Q: The target is a DUF2927 domain-containing protein from Sphingomonas: MRSGLVRFWLAAAASVLAAGSAAAQQAPDDEVTVTGQREIPPKVAQRYVAEISAGVDGQLTRFRVPVCPTVIGIADDYARIIAKRIRAVARDVGAPLADANCRGNLVVIFAKDGDALIKQMRAKTPRIFEGVDDVDLKRAFREGPVHAWNTTEILNEDGQRPTGGTMTVKSASILYLPTQQAISGSMIVLDHEATLGKTLNQLGDYVAMRALAGALPPRKGVPADTILTLFDATDTLPPQLSAVDRSYLRGLYHTSPMMKGRVAKGRISRQIQNDAKERAGVN

The starting minibinder is: MSEDDAQIRISEKSFDSAFKKALEKLLKKLDDSGGHFFRKLKNFLLLFFDFLKKDDKKDDKKDKKK

The two are predicted to dock like this:
């Protein structure tokens, strides 16, 4: 009886402590993800930025020329609504935006078989992949419902191309590089079947996030809502660009294009936190 | 324009329209004087457009040889 009571108390105490610890560990992350109107802990913002951001040669990339969305492979009225949504996102976040009669440098293709199309592109028009970072190219050829990649080019501080022209290069600093990696074009291929039942708003926002920032669907779960999970096999789909997504894009387009990527990520993480504090009404 | 338009859902019918006309308009905007990206895009879209035309019937005017 005495040893049975001791074992029972030890087992009960361990179970109570374990249950309490598990409950305490889960509440903060779930609450932040669900509400969206609360402050975002620094660690959550940092994990979000780390999971979705990508760089080229140690810099985050962005459009430095006016963005001109062009949507093909779908009904003209739907294509126009999607392009209008991409333009609305670009305007809201401070990306450069072309007038209506522009040449498409952000191209969305709705295709019956995106895997086959991208293989055909490689076989017959391989030059379309020139200027794509090697890591991004490997991602673009991965089988799936979406194929997305950006072409980039090196520009000087004044936004001028090197090679074959005059280029002035300023000295680097601990925060800046003497050049910038700029997006010159964006390509997104969407499978017909994967888009069924999704809204034009969801598709426009997803494309805007992928194209304007070269942002990646998170490989691990992130505790913040994001449009980047739109094509994940989940029961709940993001309805639109999240507040955190918008803060990321605004942060990206309001940091110097010359800034080192690690420094820019830190500033964008702070932008996300500050914007969430403002939305929550905390001063 | 309308918030209701943004909530339109994709269906199989979304792909049945004559999007080839929109592609033709795009190709006309991609002249030969464009930068590196626009030139490469034009070459791809010309091949893609030719593929789509092969699935369509011939132009009506040439089939009527009299």
């Amino acid at each position: 009886m005495r040893s049975g009571l001791v074992r029972f108390w030890l087992a009960a105490a361990a179970s109570v402590l374990a249950a309490g610890s598990a409950a305490a560990q889960q509440a903060p992350d779930d609450e932040v993800t669900v509400t969206g109107q609360r402050e975002i802990p620094p660690k959550v913002a940092q994990r979000y930025v780390a999971e979705i951001s990508a760089g080229v040669d140690g810099q985050l990339t962005r459009f430095r020329v006016p963005v001109c969305p062009t949507v093909i492979g779908i009904a003209d009225d739907y294509a126009r609504i999607i392009a209008k949504r991409i333009r609305a996102v670009a305007r809201d976040v401070g990306a450069p935006l072309a007038d209506a009669n522009c040449r498409g440098n952000l191209v969305v293709i709705f295709a019956k078989d995106g895997d086959a199309l991208i293989k055909q592109m490689r076989a017959k028009t391989p030059r379309i992949f020139e200027g794509v970072d090697d890591v991004d190219l490997k991602r673009a050829f991965r089988e799936g419902p979406v194929h997305a990649w950006n072409t980039t080019e090196i520009l000087n501080e004044d936004g001028q191309r090197p090679t074959g022209g005059t280029m002035t290069v300023k000295s680097a600093s601990i925060l800046y590089l003497p050049t910038q990696q700029a997006i010159s074009g964006s390509m997104i291929v969407l499978d017909h079947e994967a888009t069924l039942g999704k809204t034009l708003n969801q598709l426009g926002d997803y494309v805007a996030m992928r194209a304007l920032a070269g942002a990646l669907p998170p490989r691990k779960g992130v505790p913040a809502d994001t449009i980047l999970t739109l094509f994940d096999a989940t029961d709940t789909l993001p309805p639109q660009l999240s507040a955190v997504d918008r803060s990321y894009l605004r942060g990206l387009y309001h940091t110097s294009p010359m800034m080192k990527g690690r420094v820019a990520k830190g500033r964008i993480s702070r932008q996300i936190q500050n914007d969430a504090k403002e939305r929550a009404g905390v001063n | 324009m309308s918030e209701d338009d943004a909530q339109i859902r994709i269906s199989e019918k979304s792909f049945d329209s004559a999007f080839k006309k929109a592609l033709e308009k795009l190709l006309k905007k991609l002249d030969d004087s464009g930068g590196h990206f626009f030139r490469k895009l034009k070459n791809f879209l010309l091949l893609f457009f030719d593929f789509l035309k092969k699935d369509d019937k011939k132009d009506d005017k040439k089939d009527k040889k009299k």

All structures and binding outcomes here are computed, not measured.

The first candidate has aspartate in place of Glu12, which rests on target Leu196, and arginine in place of Lys29, which grazes target residues Ala100 to Arg103. Would you expect this to loosen the binder's hold?

A: Yes, the predicted hold loosens. The binder cannot be placed reliably, so these conservative mutations go unexplained. The starting sequence remains the working design.

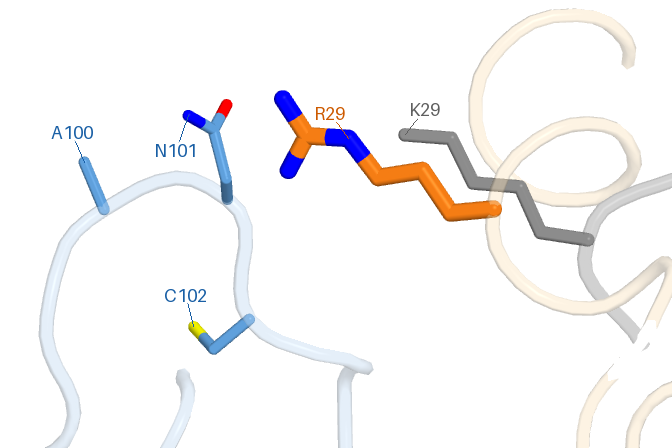
Arginine in place of Lys29 near target Ala100, Asn101 and Cys102, with the old side chain gray, the new orange and the target blue. These views use one predicted model apiece and draw its polar contacts as dashes; the discussion ignores those that don't recur across predictions.

Q: Should I order a candidate with threonine in place of Arg9 and serines in place of Phe15 and Phe37? On the target, Arg9 hydrogen-bonds to Gly197's backbone, Phe15 meets Ile74, Phe110 and His192, and Phe37 covers Asn105, Gly185 and Met187.

A: Predicted binding drops, with no dependable placement. Losing both rings probably leaves too little nonpolar surface to bury.

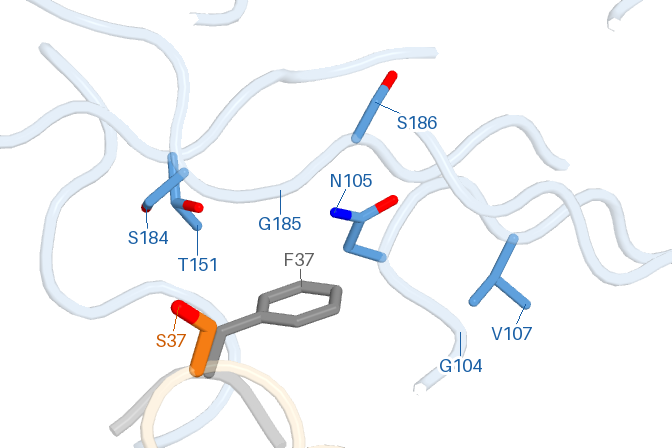
Serine in place of Phe37, near target Asn105, Ser184 and Gly185.

Q: Is phenylalanine in place of Glu3, alanine in place of Ser14 and glutamine in place of Ala22 an improvement? Glu3 has no steady partner, Ser14 lies against target Ile74 and Tyr78, and Ala22 brushes target Asp76.

A: Yes, a predicted improvement, and the new working design. Phe3 stays free and Ala14 keeps serine's contacts. Gln22, in the first helix, reaches target Ile72 and hydrogen-bonds to Asp76 and the Gly73 and Ile74 backbones. That plausibly helps, though no mutation is tested alone.

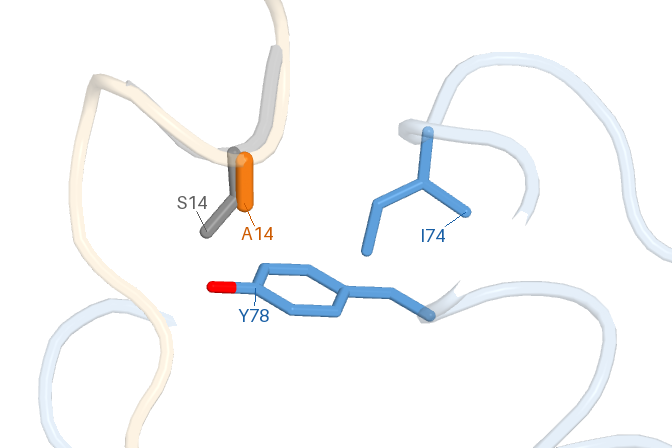
Alanine in place of Ser14, beside target Ile74 and Tyr78.

Q: Asp5 touches target Ile81, and Phe37 spans target Asn105, Ser184, Gly185 and Met187. Do glutamate in place of Asp5 and leucine in place of Phe37 make the binder stickier?

A: No, less sticky in the model. Glu5 still touches Ile81, but Leu37 loses Ser184 and Met187, suggesting that this patch suits a broad ring.

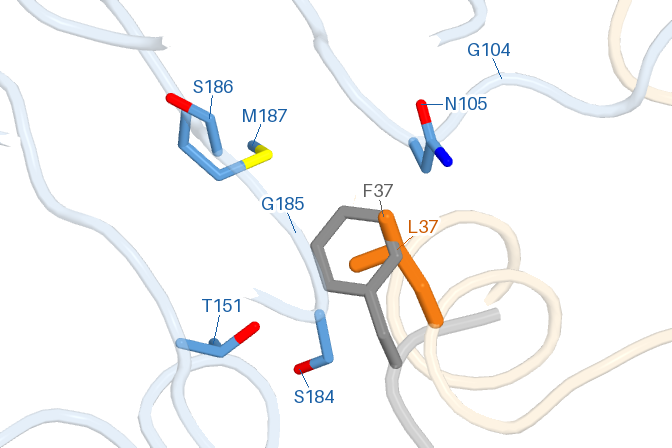
Leucine in place of Phe37, near target Asn105, Gly185 and Met187.

Q: In the second helix, His36 makes no lasting contact and Phe48 touches target Leu117. Do proline in place of His36 and tryptophan in place of Phe48 tighten or loosen the modelled complex?

A: They tighten it, and both carry forward. Pro36 only skims target Arg161, while Trp48 reaches target Ile109 as well as Leu117, probably burying more hydrophobic surface.

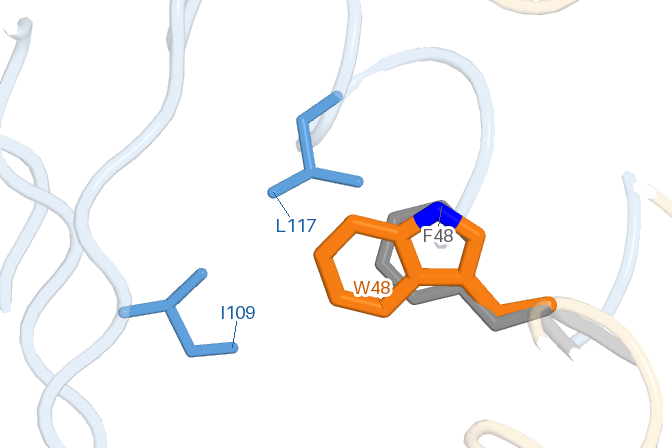
Tryptophan in place of Phe48, with target Ile109 and Leu117.

Q: Next come methionines in place of Phe15 and Lys29, and asparagine in place of Phe38. On the target, Phe15 adjoins Ile74, Phe110 and His192, Lys29 grazes Cys102, and Phe38 meets Arg103 and Asn105. Is stronger binding predicted?

A: No, it appears far weaker, with no trustworthy arrangement. Flexible methionine may substitute poorly for the ring at 15, but the other mutations could contribute.

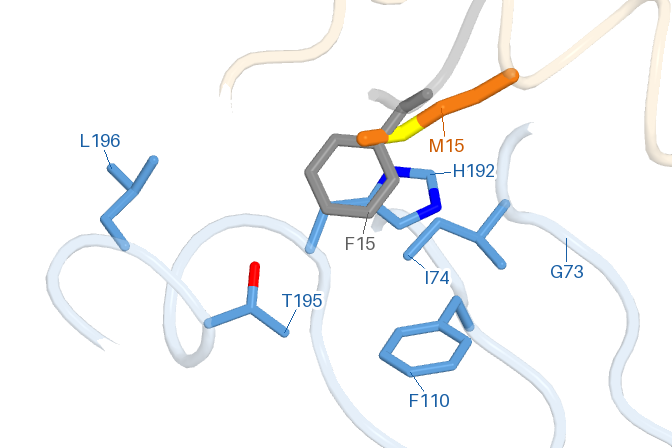
Methionine in place of Phe15, near target Ile74, Phe110 and His192.

Q: Take leucine in place of Phe15, tyrosine in place of Lys40, aspartate in place of Leu47 and alanine in place of Lys65. On the target, Phe15 touches Phe110, Lys40 salt-bridges Glu130, Leu47 meets Lys124 and Thr125, and Lys65 brushes Asp113. Would you expect a looser hold?

A: Yes, a much looser predicted hold, and the placement is uncertain. Removing both the ring at 15 and the charge facing Glu130 may be responsible.

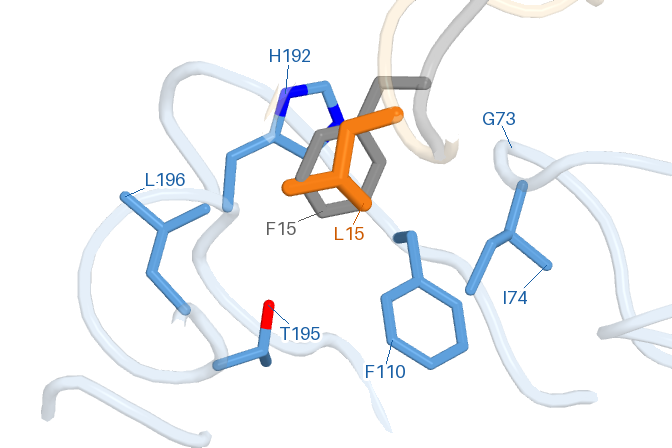
Leucine in place of Phe15, near target Ile74, Phe110 and His192.

Q: Is binding better or worse with tyrosine in place of Phe15, histidine in place of Phe38 and arginine in place of Lys40? The old residues contact target His192, Arg103 and Glu130 respectively, among others.

A: Better, by prediction, so this becomes the working design. Tyr15 leaves target Phe110 but hydrogen-bonds to Thr195 and the His192 backbone. His38 bonds to the target backbone at Arg103 and Gly104. Arg40 keeps the salt bridge, though near the target's positive Arg127. Rings that also hydrogen-bond seem to suit these sites.

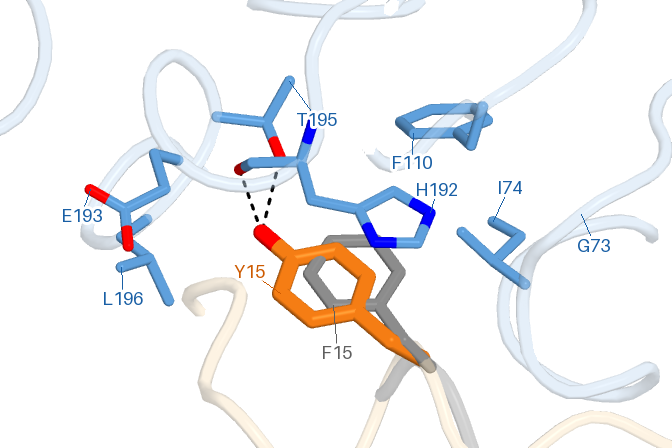
Tyrosine in place of Phe15, with target Ile74, His192, Thr195 and Leu196.

Q: Consider arginine in place of Ala6, glutamate in place of Ser11, and serines in place of Leu47 and Phe51. Ala6 bonds backbone to backbone with target Leu200 and Asn201, Ser11 grazes target Leu196, Leu47 meets target Lys124 and Thr125, and Phe51 is free. An improvement?

A: Yes, a predicted improvement, and all are kept. Arg6 retains the backbone bonds but approaches the target's like-charged Arg85. Glu11 and Ser47 make only glancing contact, and Ser51 none. Elsewhere, Tyr15 gains a bond to target Leu196's backbone and Phe44 trades target Thr125 for Ile109. The mutated residues' own contacts don't explain the gain.

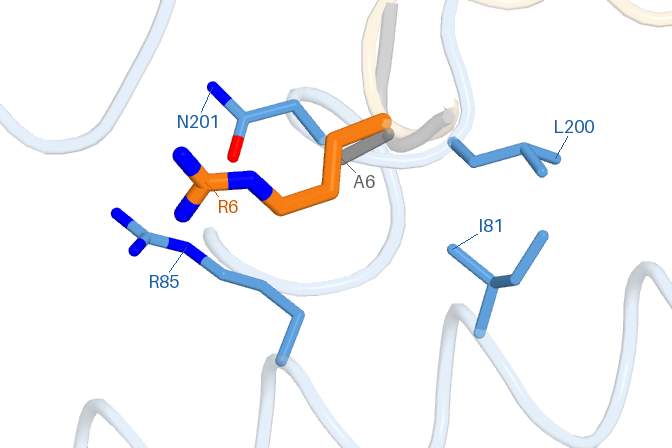
Arginine in place of Ala6, near target Arg85, Leu200 and Asn201.

Q: Ala18, Lys21 and Lys25 have no steady target partners. Do methionine in place of Ala18 and arginines in place of both lysines make it stickier?

A: No, it is predicted to be less sticky. Met18 meets target Gly73 and Ile74, and both arginines salt-bridge target Asp76. However, the binder repositions, breaking Asp5's contact with target Ile81 and Arg6's backbone bond to Asn201, which may outweigh the additions.

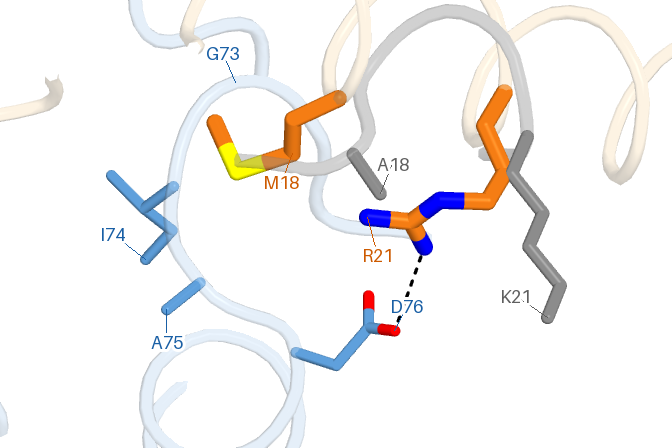
Methionine in place of Ala18 and arginine in place of Lys21, near target Gly73, Ile74 and Asp76.

Q: Do glycine in place of Ser2 and arginine in place of Lys21, both replacing unengaged residues, tighten or loosen the modelled complex?

A: They loosen it. Gly2 skims target Lys84 and Arg21 skims Asp76. The binder moves, and its Asp4 takes over target Ile81 and Asn201 from Asp5 and Arg6, perhaps a poorer alignment.

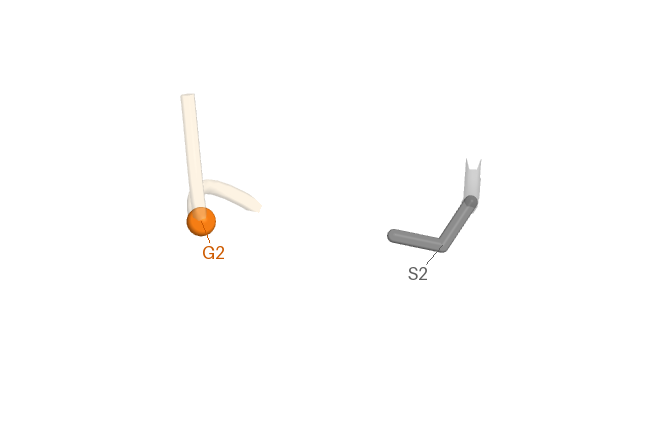
Glycine in place of Ser2, with the old binder overlaid on the new pose.

Q: Now glutamine in place of Asp5, lysine in place of Arg6, asparagine in place of Tyr15 and tyrosine in place of Leu41. These positions contact target Ile81, Asn201, Thr195 and the Val107–Met187 patch, respectively. Is stronger binding predicted?

A: No, it appears much weaker. The binder is displaced: Gln5 hydrogen-bonds to target Glu193, Lys6 and Asn15 lose their partners, and Tyr41 keeps only Val107. Asparagine is probably too short, and tyrosine at 41 perhaps too bulky.

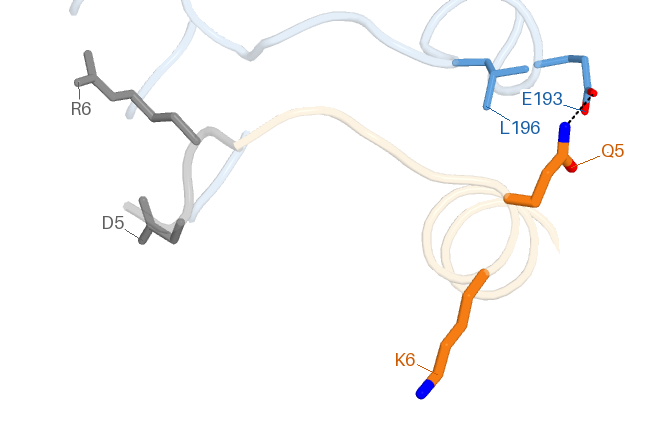
Lysine in place of Arg6 and glutamine in place of Asp5, near target Glu193 and Leu196, with the old binder overlaid on the new pose.

Q: Would you expect isoleucines in place of Leu23 and Leu27, with arginine in place of Asp56, to loosen the hold? Only Leu23 touches the target, lightly, at Ile72.

A: Yes, the modelled hold loosens. These positions' contacts are unchanged and don't explain it, though the binder shifts and again loses its Asp5–Ile81 contact and Arg6–Asn201 bond.

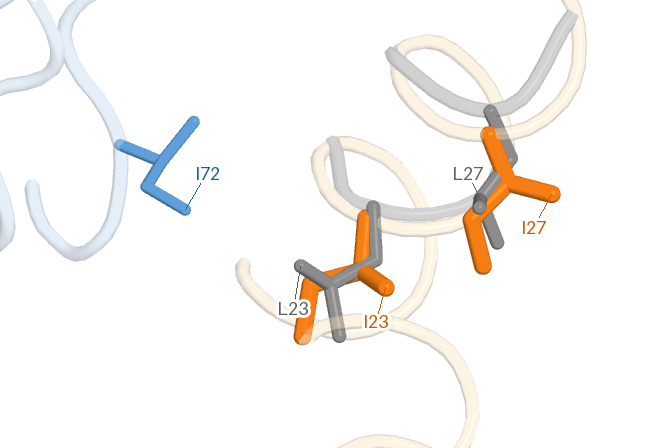
Isoleucines in place of Leu23 and Leu27, near target Ile72.

Q: Should I order glutamine in place of Arg9 with phenylalanine in place of His38? The old residues hydrogen-bond to the target backbone, at Gly197 and at Arg103 and Gly104 respectively.

A: Predicted binding drops sharply. Gln9 merely brushes target Tyr78, and Phe38 lies against target Gly104 and Val107. Losing those hydrogen bonds is the likely cost. Earlier working designs tolerated Phe38, which casts suspicion on Gln9 without isolating it.

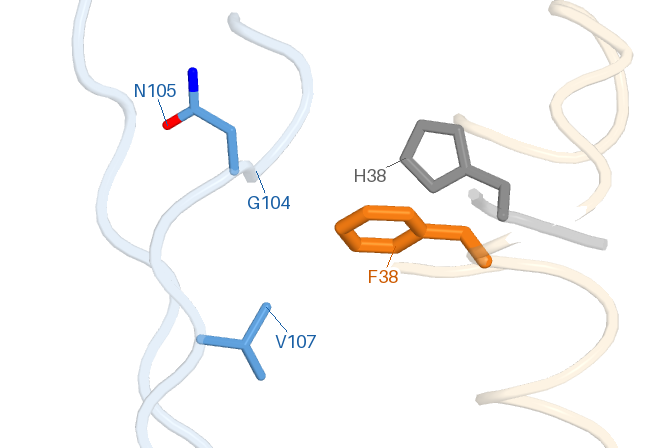
Phenylalanine in place of His38, near target Gly104, Asn105 and Val107, with the old binder overlaid on the new pose.

Q: Gln7 grazes target Thr199 and Asn201, while Asp55 and Asp63 are free. Is leucine in place of Gln7, with glutamates in place of both aspartates, an improvement?

A: No, a predicted regression. The glutamates stay free and Leu7 settles against target Gly197 to Thr199. Asp5 loses target Ile81 and Arg6 its bond to Asn201, so the loop's rearrangement may be the cost.

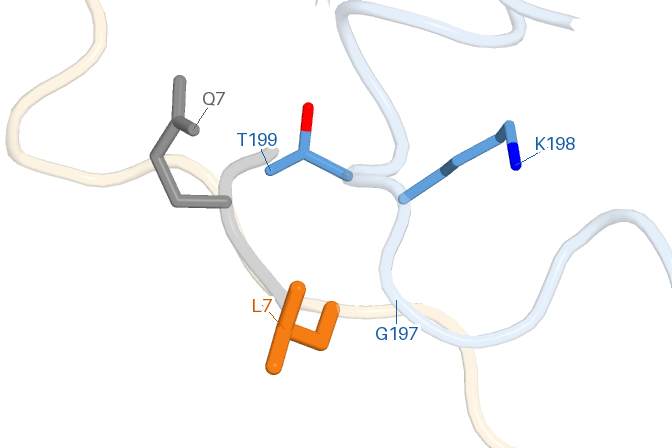
Leucine in place of Gln7, beside target Gly197, Lys198 and Thr199, with the old binder overlaid on the new pose.

Q: Do aspartate in place of Glu11, methionine in place of Leu30 and glutamine in place of Leu41 make it stickier? On the target, Glu11 grazes Leu196, Leu30 meets Arg103, and Leu41 covers Val107 and Met187.

A: No, far less sticky in the model. The binder moves, Asp11 and Met30 disengage, and Gln41 only skims target Gly104, Val107 and Ile128. A polar amide probably suits that greasy patch poorly.

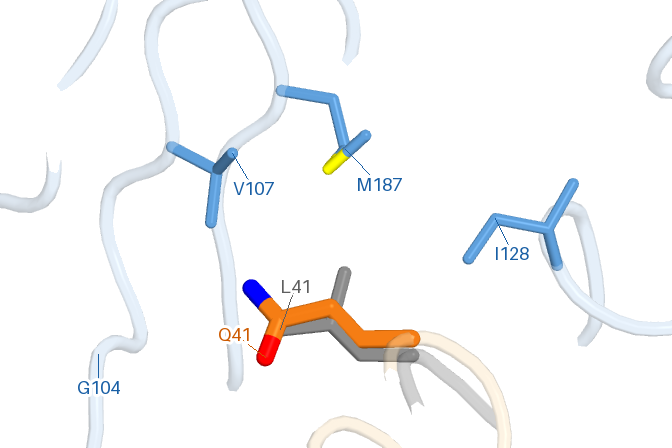
Glutamine in place of Leu41, near target Val107, Ile128 and Met187.

Q: Which design is best overall?

A: The working design that gained Arg6, Glu11, Ser47 and Ser51. It is predicted to bind far better than the start, with a confidently modelled interface: MSFDDRQIRIEEKAYDSAFKKQLEKLLKKLDDSGGPFHRRLKNFLLSWFDSLKKDDKKDDKKDKKK

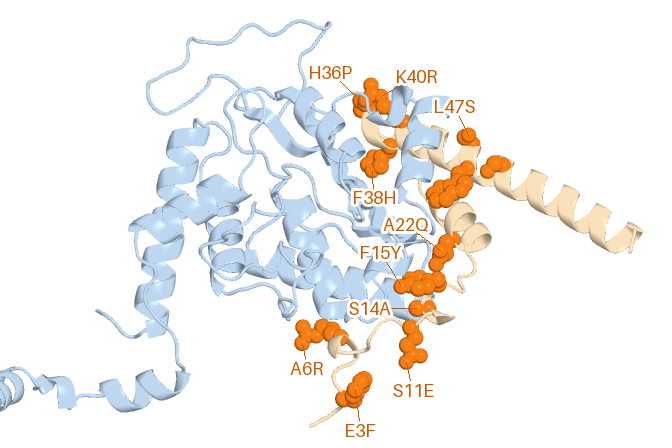
The final complex, with the target pale blue, the binder pale orange and mutated side chains as orange spheres.

Q: What does this target want from a binder?

A: The predictions favor a loop whose positions 6, 8 and 10 pair backbone to backbone with the target's Gly197–Asn201 stretch, with hydrophobic Ile8 and Ile10 against target Leu200 and Arg9 beside Gly197. They favor an aromatic at 15, preferably hydrogen-bonding tyrosine, and polar Gln22 and His38 reaching exposed target backbone.

In the second helix, they favor Phe37 and Leu41 over target Met187, Phe44 and Trp48 against Ile109 and Leu117, and a positive charge at 40 facing Glu130.

They disfavor losing the rings at 15 or 37, polar or bulky replacements for Leu41, and extra contacts that come with a displaced loop. Since mutations always came in groups, each single-position preference is an inference.